Mutating a nanobody against a biotin carboxyl carrier protein

The target is the biotin carboxyl carrier protein subunit of acetyl-CoA carboxylase from Bacteroidota.

Target sequence: MNSTFNITVNNTLEFAISKDNLSAIDLQQKSLNLLHVLHQNKSIDVELITADFIGKCYTIKVNSSLFVVKIETALDVLITEMALSLGETIAINDIKAPMPGLILDVLVKAGDKVKEGDYLLILEAMKMENTLTAPRNGVVKTVSVEKGKTVDKDQLLLEME

Starting nanobody, numbered sequentially like the target: EVQLVESGGGLVQPGGSLRLSCVGSGRSVRYRPMGWYRQAPGQEPEFLARINPDGSTEYADSVKGRFTISRDLAKSTVYLQMDYLKPEDTAVYYCNAERPSGVPEAWGQGTQVTVSS

Computed backbone of the complex, before any changes:
């Protein structure tokens, strides 16, 4: 079955990566957000600066350089193209867990006015701290989780008005 | 709960320098806008500097060029380096953490800075 992902780096460089390509990576996690990679006998330090699992956008620091990485599946691309073709505005009101994990922090409360990209929650998943960000400008309606609770994939975390 | 503890205040002569520290609980410094404010007796609190989660900084015009905000994420600490201090910089200095909306989430207890000959 197809597991190919489209990767955009710094809004300019595009790559297609499959799960098979990932098996060759020699990666060691040094801490929650710090990774060590051996590539062609070179030692590379990688820091995860931000992770937005809903938006699938990540900022990583490789040695001294910052990279903004966007990951899309074929379905994501199709959904976006369909919305542009129809002229529809995509509105997201529910923030759900993209994977099982532990809520490390809740950065907002009901009634808070937020902007697209603002941090809402911090989720520990895959041994990393992942930010969940606001998908649009709006107001937080309810927060359905709290720090220290585990969550399942697709569990409702937060609603926007 | 975000808990913040300031330190580094004291008495300094005009023209001197001082570095304030603010230790934040947990991961508060990494994911929150962090700021420094000061309040002299009988005055409203004055914004001085902010460092955002992405590392970007903002400064009030009154301190731009003299004060520098920075952080050490490994130590969960925010710093305010204050150079060329003047008597009018005398105040209690507070660090804070904000929610993304800009609403203050937590304040430290404050640290006294006195600039006097």
């Amino acid at each position: 079955m197809n597991s190919t992902f489209n990767i955009t780096v710094n809004n300019t460089l595009e790559f297609a990566i499959s799960k098979d390509n990932l098996s060759a990576i020699d990666l060691q996690q040094k801490s929650l957000n710090l990774l060590h990679v051996l590539h062609q006998n070179k030692s590379i330090d990688v820091e995860l600066i931000t992770a937005d699992f809903i938006g699938k956008c990540y900022t990583i620091k490789v040695n001294s350089s910052l990279f903004v990485v966007k990951i899309e599946t074929a379905l994501d691309v199709l959904i976006t193209e369909m919305a542009l073709s129809l002229g529809e505005t995509i509105a997201i009101n529910d923030i759900k867990a993209p994977m099982p994990g532990l809520i490390l922090d809740v950065l907002v409360k009901a009634g808070d006015k937020v902007k697209e990209g603002d941090y809402l929650l911090i989720l520990e998943a895959m041994k990393m701290e992942n930010t969940l960000t606001a998908p649009r400008n709006g107001v937080v309606k309810t927060v359905s989780v709290e720090k220290g609770k585990t969550v399942d994939k697709d569990q409702l975390l937060l609603e926007m008005e | 709960e975000v808990q913040l503890v300031e330190s580094g205040g004291g008495l300094v002569q005009p023209g001197g320098s001082l570095r304030l520290s603010c230790v934040g609980s947990g991961r508060s410094v990494r994911y929150r806008p962090m700021g420094w404010y000061r309040q002299a007796p009988g005055q409203e609190p004055e914004f001085l500097a902010r460092i955002n989660p992405d590392g970007s900084t903002e400064y009030a015009d009154s301190v731009k060029g003299r004060f520098t905000i920075s952080r050490d994420l490994a130590k969960s600490t925010v710093y305010l380096q204050m150079d060329y201090l003047k008597p009018e910089d005398t105040a209690v200095y507070y660090c804070n953490a904000e929610r993304p909306s800009g609403v203050p989430e937590a304040w430290g207890q404050g640290t006294q800075v006195t600039v006097s000959s």

All structures and binding outcomes here are predictions, with no measured affinities behind them.

What happens when the nanobody's tyrosine 31 changes to lysine and arginine 32 to phenylalanine? Both sit in the CDR1 loop. Tyr31 rests against the target's Leu107, Tyr119, Ile122, Glu129 and Thr131 and hydrogen-bonds to Glu129, while Arg32 touches Leu107 and forms a salt bridge with Asp105.

Result: The variant scores far below the baseline (the best design so far, here the starting one) and has no reliable binding pose. Losing both an aromatic ring and a charge pair probably removes too much support.

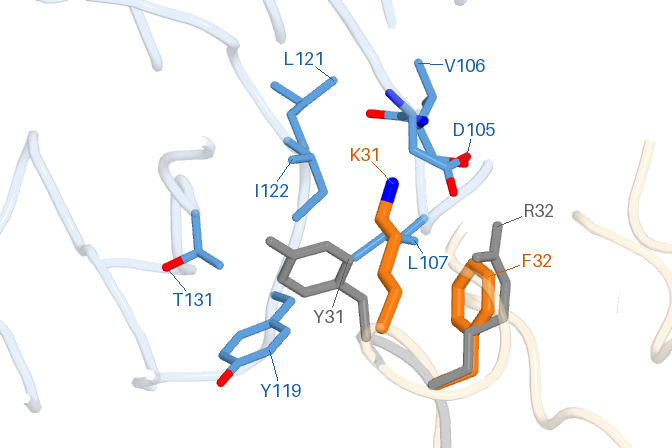
Tyrosine 31 to lysine and arginine 32 to phenylalanine, overlaid on the baseline pose near target Asp105, Leu107 and Ile122, with old side chains gray, new ones orange and target residues blue. Each close-up shows one of several predicted models, with close polar atoms joined by dashes; the description keeps to bonds found in a majority of the models.

How about arginine 99 to tyrosine with proline 100 to valine, in CDR3? Arg99 lies along the target's Val108, Lys109 and Asp112, pairing with Asp112 despite the nearby positive charge of Lys109. Pro100 touches Leu107, Val108 and Asp118.

Result: Predicted affinity decreases, and the pose is uncertain. Tyrosine cannot keep the salt bridge, and valine may loosen the loop.

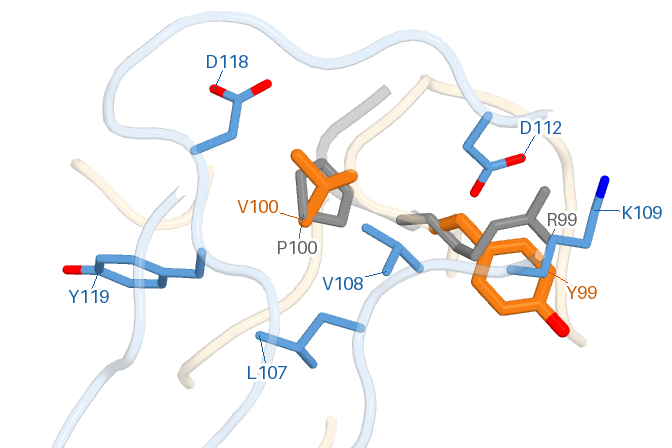
Arginine 99 to tyrosine and proline 100 to valine, near target Leu107, Val108 and Asp112.

What does tyrosine 31 to glutamate do alongside arginine 99 to lysine? The tyrosine hydrogen-bonds to target Glu129, and the arginine pairs with target Asp112.

Result: The calculation strongly disfavors the pair and finds no dependable pose. Lysine preserves the positive charge, so the likelier problem is an acid placed beside Glu129, though neither mutation is tested alone.

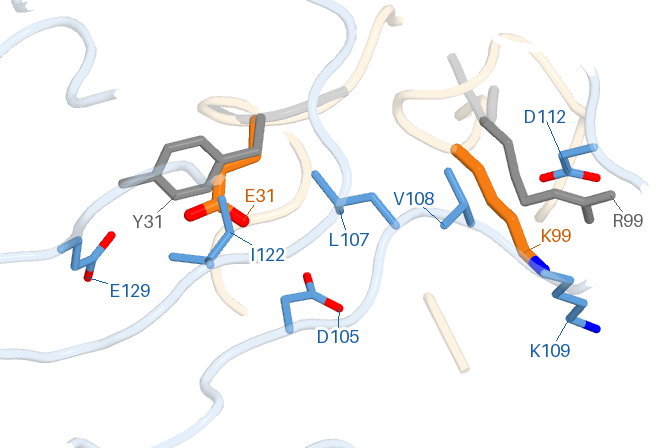
Tyrosine 31 to glutamate and arginine 99 to lysine, overlaid on the baseline pose near target Asp112, Ile122 and Glu129.

What if tyrosine 31 goes to tryptophan and serine 101 to aspartate? Tyr31 covers the target patch around Ile122, and Ser101, in CDR3, touches target Asp112.

Result: Predicted binding is greatly reduced, with no convincing pose. The new aspartate may be repelled by Asp112, and this pairing cannot show whether the larger ring also matters.

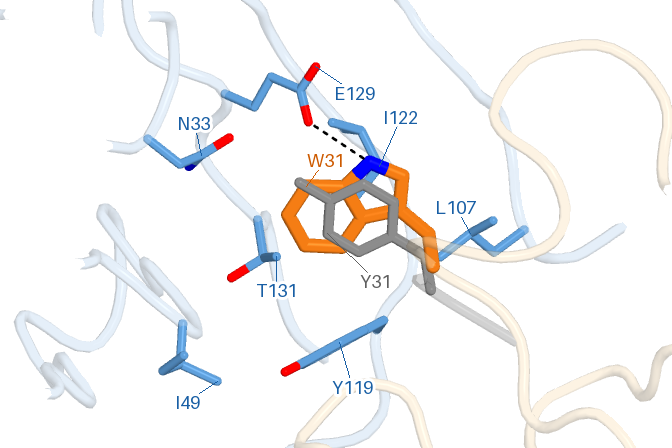
Tyrosine 31 to tryptophan, near target Tyr119, Ile122 and Glu129.

How does tyrosine 31 to aspartate fare with proline 100 to valine? Both original rings touch target Leu107, and the tyrosine also reaches Ile122 and Glu129.

Result: This variant underperforms badly in silico, and its placement is unresolved. Aspartate offers little surface to the target's hydrophobic residues and probably clashes in charge with Glu129.

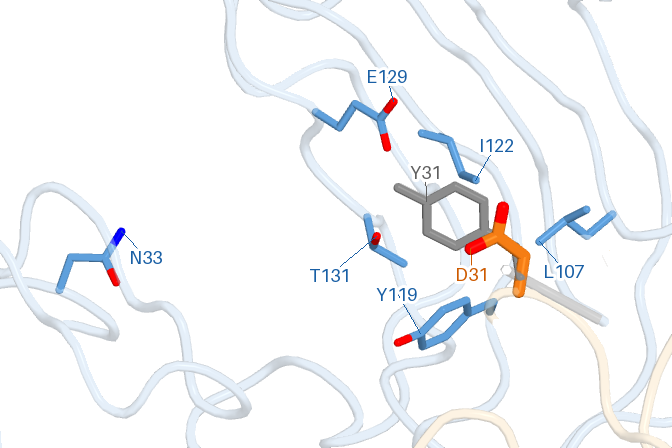
Tyrosine 31 to aspartate, near target Leu107, Ile122 and Glu129.

What comes of arginine 32 to methionine and arginine 99 to leucine? These arginines form salt bridges with target Asp105 and Asp112, respectively.

Result: Predicted affinity decreases sharply, and no trustworthy pose emerges. Both replacements can make hydrophobic contact, but neither can pair with an aspartate, which suggests that at least one charge matters.

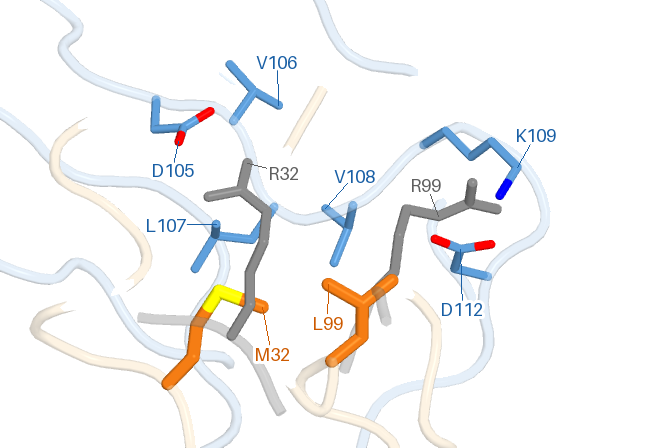
Arginine 32 to methionine and arginine 99 to leucine, near target Asp105, Leu107 and Asp112.

What about arginine 27 to lysine with proline 100 to arginine? Arg27, in CDR1, leans on target Glu129 and forms a salt bridge with it. Pro100 sits against Leu107, Val108 and Asp118.

Result: The pair scores well below the baseline, without a settled pose. Lysine keeps the charge at 27, whereas arginine may be too bulky for the proline's place, but their effects cannot be separated.

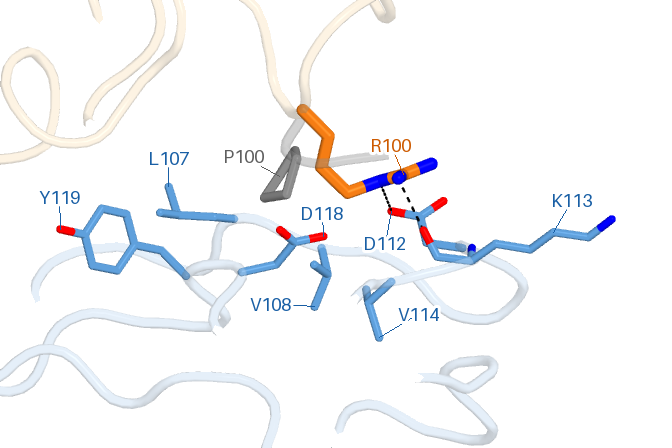
Proline 100 to arginine, near target Leu107, Val108 and Asp118.

How does the calculation treat tyrosine 31 to aspartate with arginine 99 to glycine? Tyr31 contacts the target around Ile122 and Glu129, while Arg99 runs past Val108 to Asp112.

Result: It heavily disfavors them and cannot place the nanobody reliably. Two large contacting side chains disappear, so both CDR1 and CDR3 probably lose their hold.

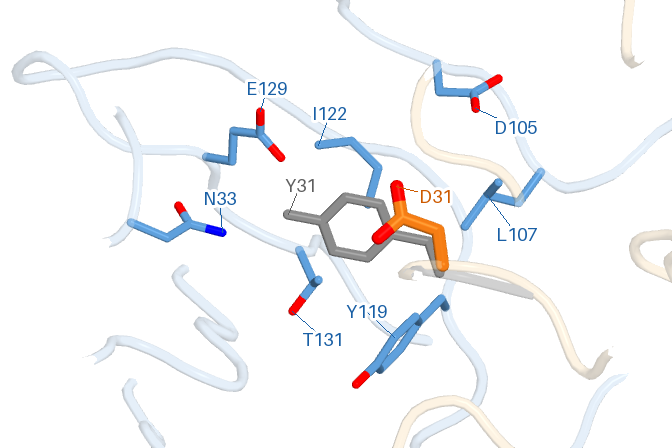
Tyrosine 31 to aspartate, overlaid on the baseline pose near target Tyr119, Ile122 and Glu129.

What follows from arginine 32 to threonine and proline 53 to alanine? Arg32 pairs with target Asp105, and Pro53, in CDR2, rests against target Tyr119.

Result: Predicted binding is reduced, and the pose is in doubt. Threonine cannot replace the salt bridge, and alanine presumably offers less surface to the tyrosine ring.

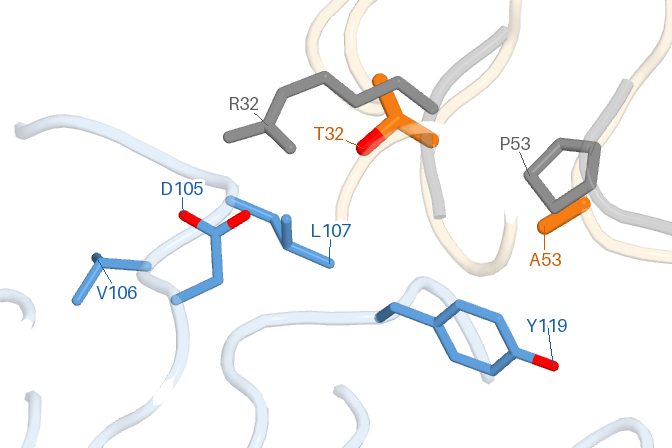
Arginine 32 to threonine and proline 53 to alanine, near target Asp105 and Tyr119.

What is the effect of arginine 27 to tyrosine plus arginine 99 to glutamine? The original residues pair with target Glu129 and Asp112, respectively.

Result: The variant falls far short of the baseline in silico and lacks a clear pose. Both replacements can hydrogen-bond, but neutral groups may be poor substitutes for positive charges on this acidic surface.

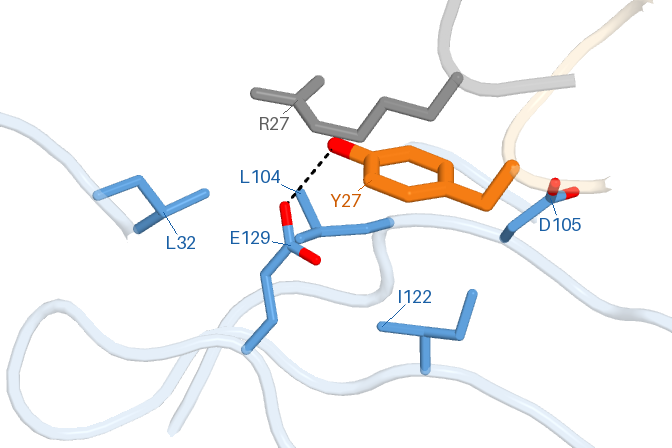
Arginine 27 to tyrosine, near target Leu104, Ile122 and Glu129.

What if tyrosine 31 to aspartate is combined with proline 100 to tryptophan? Tyr31 hydrogen-bonds to target Glu129, and Pro100 lies against target Leu107 and Val108.

Result: Predicted affinity decreases steeply, again with no reliable pose. Asp31 has now been disfavored with different partners, which casts suspicion on it, although tryptophan could also crowd CDR3.

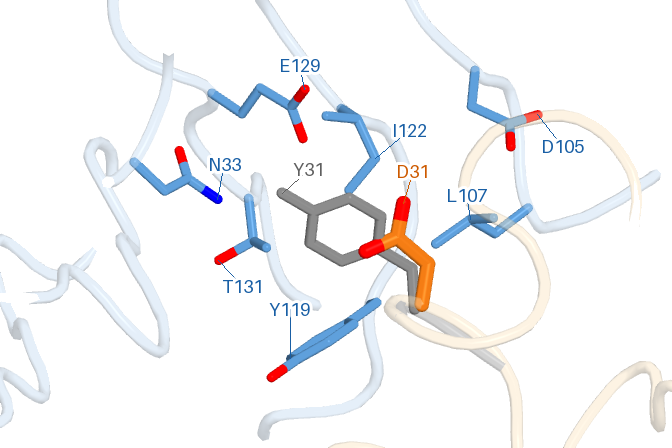
Tyrosine 31 to aspartate, overlaid on the baseline pose near target Leu107, Ile122 and Glu129.

How does tyrosine 31 to tryptophan do with proline 100 to alanine? Tyr31 spans the target from Leu107 to Glu129, and Pro100 touches Leu107, Val108 and Asp118.

Result: Predicted binding is essentially unchanged, so the baseline stays. Trp31 keeps contact with target Tyr119, Ile122 and Thr131 and still hydrogen-bonds to Glu129. Ala100 makes a backbone-to-backbone hydrogen bond with Leu107, presumably using the amide hydrogen that proline lacks. The nanobody's Ser101 gains a hydrogen bond to Asp112, while its Arg27 loses close contact with Glu129. Tryptophan thus seems tolerable, hinting that Asp101 was the trouble earlier, unless Ala100 is compensating here.

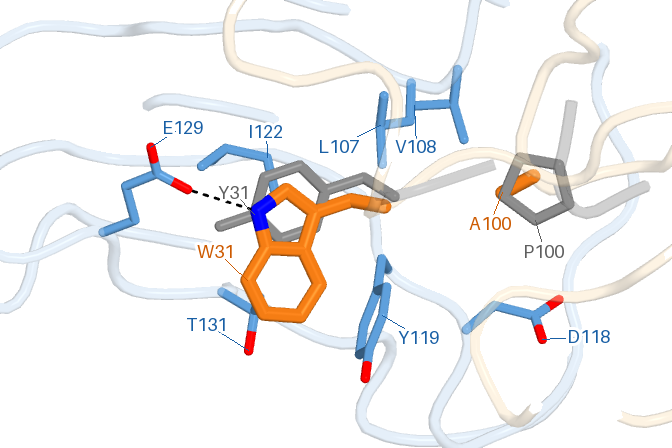
Tyrosine 31 to tryptophan and proline 100 to alanine, near target Leu107, Tyr119 and Glu129.

What about asparagine 52 to tyrosine with proline 100 to threonine? Asn52, in CDR2, has no lasting contact with the target, while Pro100 meets Leu107, Val108 and Asp118.

Result: The variant scores above the baseline and replaces it, carrying both mutations forward. Thr100 bonds backbone to backbone with target Leu107, touches Asp118 and Tyr119, and hydrogen-bonds to the Tyr119 backbone. Elsewhere, the nanobody's Arg32 gains a hydrogen bond to the Val106 backbone, its Ser101 one to Asp112, and its Glu105 a salt bridge with Lys109. Tyr52 makes no steady contact, so threonine's small, polar side chain and free amide are the likelier explanation, though not an isolated one.

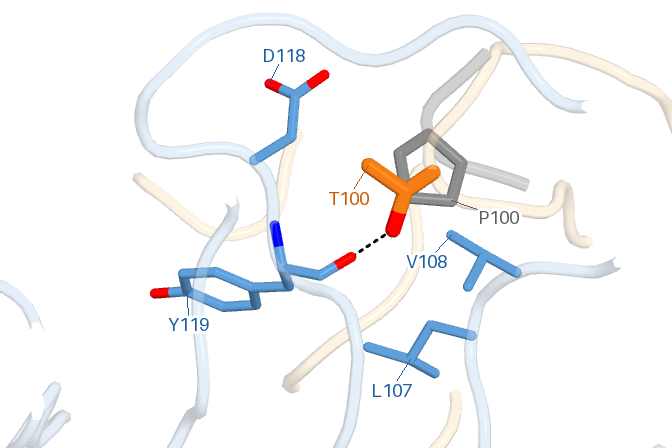
Proline 100 to threonine, near target Leu107, Asp118 and Tyr119.

What do serine 28 to threonine and glutamate 98 to glycine do? Neither Ser28 in CDR1 nor Glu98 in CDR3 consistently touches the target.

Result: Predicted affinity increases greatly, and both mutations join the baseline. Thr28 nestles against target Leu104, Asp105 and Ile122 and hydrogen-bonds to Asp105. The nanobody's Arg27 gains contact with Leu104 and a salt bridge with Glu124, and its Arg30 pairs with Glu129. In exchange, its Ser101 and Glu105 give up their bonds to Asp112 and Lys109. Threonine's extra methyl group may seat CDR1 more snugly. Gly98 makes no steady contact, but could help by freeing the loop or removing a negative charge.

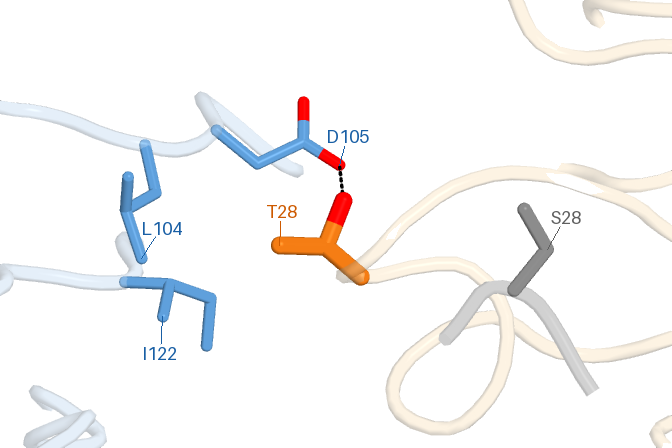
Serine 28 to threonine near target Leu104, Asp105 and Ile122, with the previous nanobody overlaid on the new pose.

What happens with arginine 27 to tyrosine and tyrosine 31 to arginine? Arg27 now touches target Leu104 and pairs with Glu124 and Glu129. Tyr31 contacts Tyr119, Ile122, Glu129 and Thr131.

Result: The swap is strongly disfavored by the calculation. Tyr27 merely touches Glu129. Arg31 forms a salt bridge there and retains Ile122, but loses Tyr119 and Thr131. The nanobody's Thr28 also lets go of Leu104 and Asp105, suggesting that CDR1 depends on where its charge and ring sit.

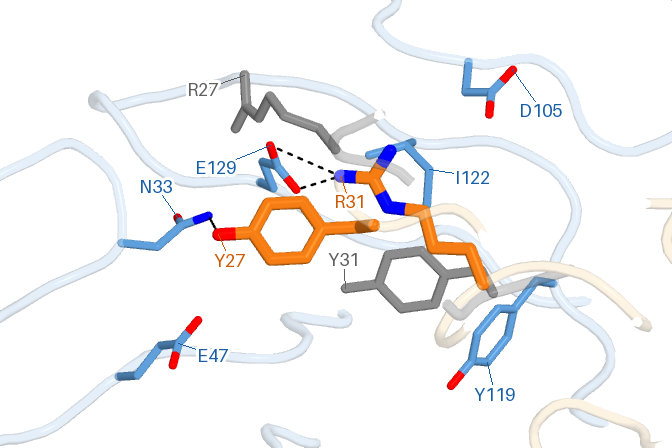
Arginine 27 to tyrosine and tyrosine 31 to arginine near target Tyr119, Ile122 and Glu129, with the baseline nanobody overlaid on the new pose.

How about threonine 28 to serine with the nanobody's glutamate 105 to aspartate? Thr28 contacts target Leu104, Asp105 and Ile122, while Glu105, in CDR3, only grazes target Lys109.

Result: Predicted binding is much reduced. Ser28 holds no steady contact, and the salt bridges from the nanobody's Arg27 to Glu124 and Arg30 to Glu129 vanish. The new aspartate still just brushes Lys109. Since Gly98 remains, this points to threonine's methyl group as important, although the second mutation prevents a clean test.

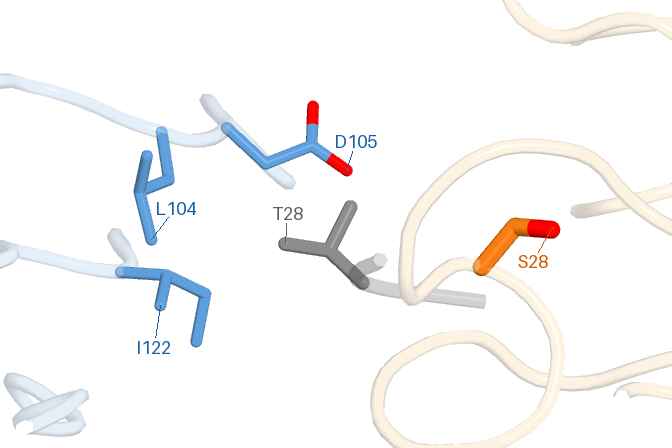
Threonine 28 to serine, near target Leu104, Asp105 and Ile122.

What if arginine 27 goes to asparagine and arginine 99 to asparagine? Arg27 pairs with target Glu124 and Glu129. Arg99 lies along Leu107, Val108 and Lys109 and pairs with Asp112.

Result: The variant underperforms by a wide margin in silico. Asn27 hydrogen-bonds to Glu129 and Asn99 to Asp112, but the salt bridges are gone. The nanobody's Thr100 gains contact with Val108, while its Thr28 loses Leu104 and Asp105. Short neutral amides apparently cannot match arginine's reach and charge.

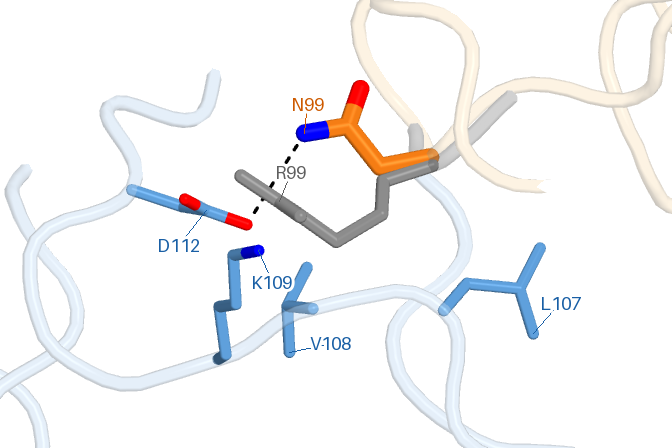
Arginine 99 to asparagine, near target Val108, Lys109 and Asp112.

What comes of tyrosine 31 to phenylalanine with arginine 99 to serine? Tyr31 hydrogen-bonds to target Glu129, and Arg99 forms its salt bridge with Asp112.

Result: Predicted affinity decreases. Phe31 keeps the ring's contacts and adds target Thr50, but has no hydroxyl to offer Glu129. Ser99 makes only glancing contact with Leu107. Either lost polar interaction could account for the drop.

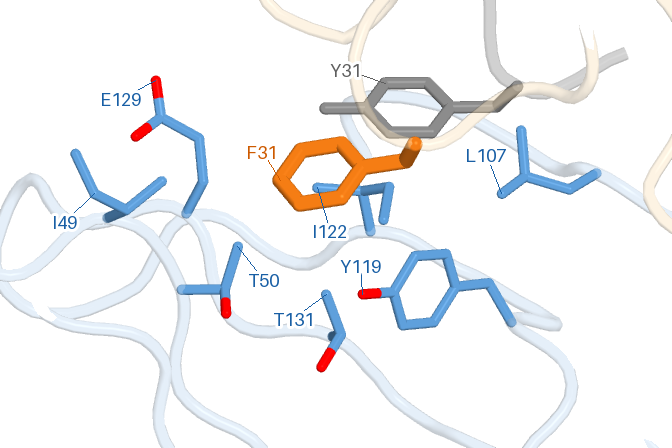
Tyrosine 31 to phenylalanine, near target Thr50, Ile122 and Glu129.

The best design overall carries serine 28 to threonine, asparagine 52 to tyrosine, glutamate 98 to glycine and proline 100 to threonine. It scores far above the starting nanobody, and its modelled interface is moderately confident.

Final sequence: EVQLVESGGGLVQPGGSLRLSCVGSGRTVRYRPMGWYRQAPGQEPEFLARIYPDGSTEYADSVKGRFTISRDLAKSTVYLQMDYLKPEDTAVYYCNAGRTSGVPEAWGQGTQVTVSS

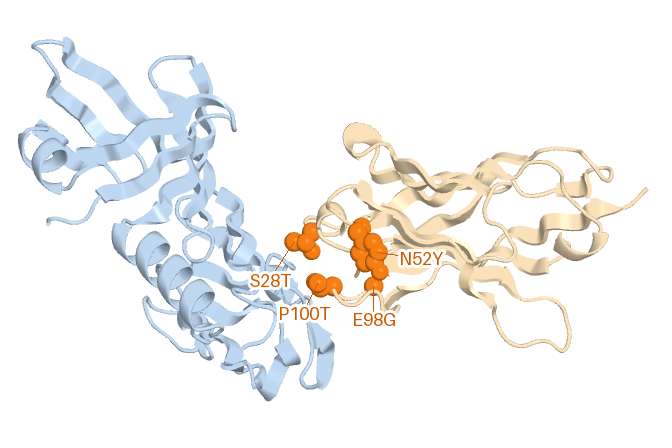
The final complex, with the target pale blue, the nanobody pale orange and side chains that differ from the start as orange spheres.

For this target, the predictions favor positive charges facing its acidic residues. The nanobody's Arg27 pairs with Glu124 and Glu129, Arg30 with Glu129, Arg32 with Asp105, and Arg99 with Asp112. Between the charges, they favor an aromatic hydrogen-bond donor at 31 over the target's Tyr119 and Ile122, threonine at 28 against Leu104 and Asp105, and a small residue at 100, best seen with threonine, that bonds to the Leu107 backbone. The nanobody's Pro53 adds contact with Tyr119 and its framework Glu1 pairs with Lys147, while any contribution from Tyr52 or Gly98 appears indirect.

The calculations argue against charged residues at 31, aspartate at 101, bulky residues at 100, serine at 28 and replacing the arginines at 27, 32 or 99. Because every variant pairs two mutations, each of these single-position preferences remains an inference.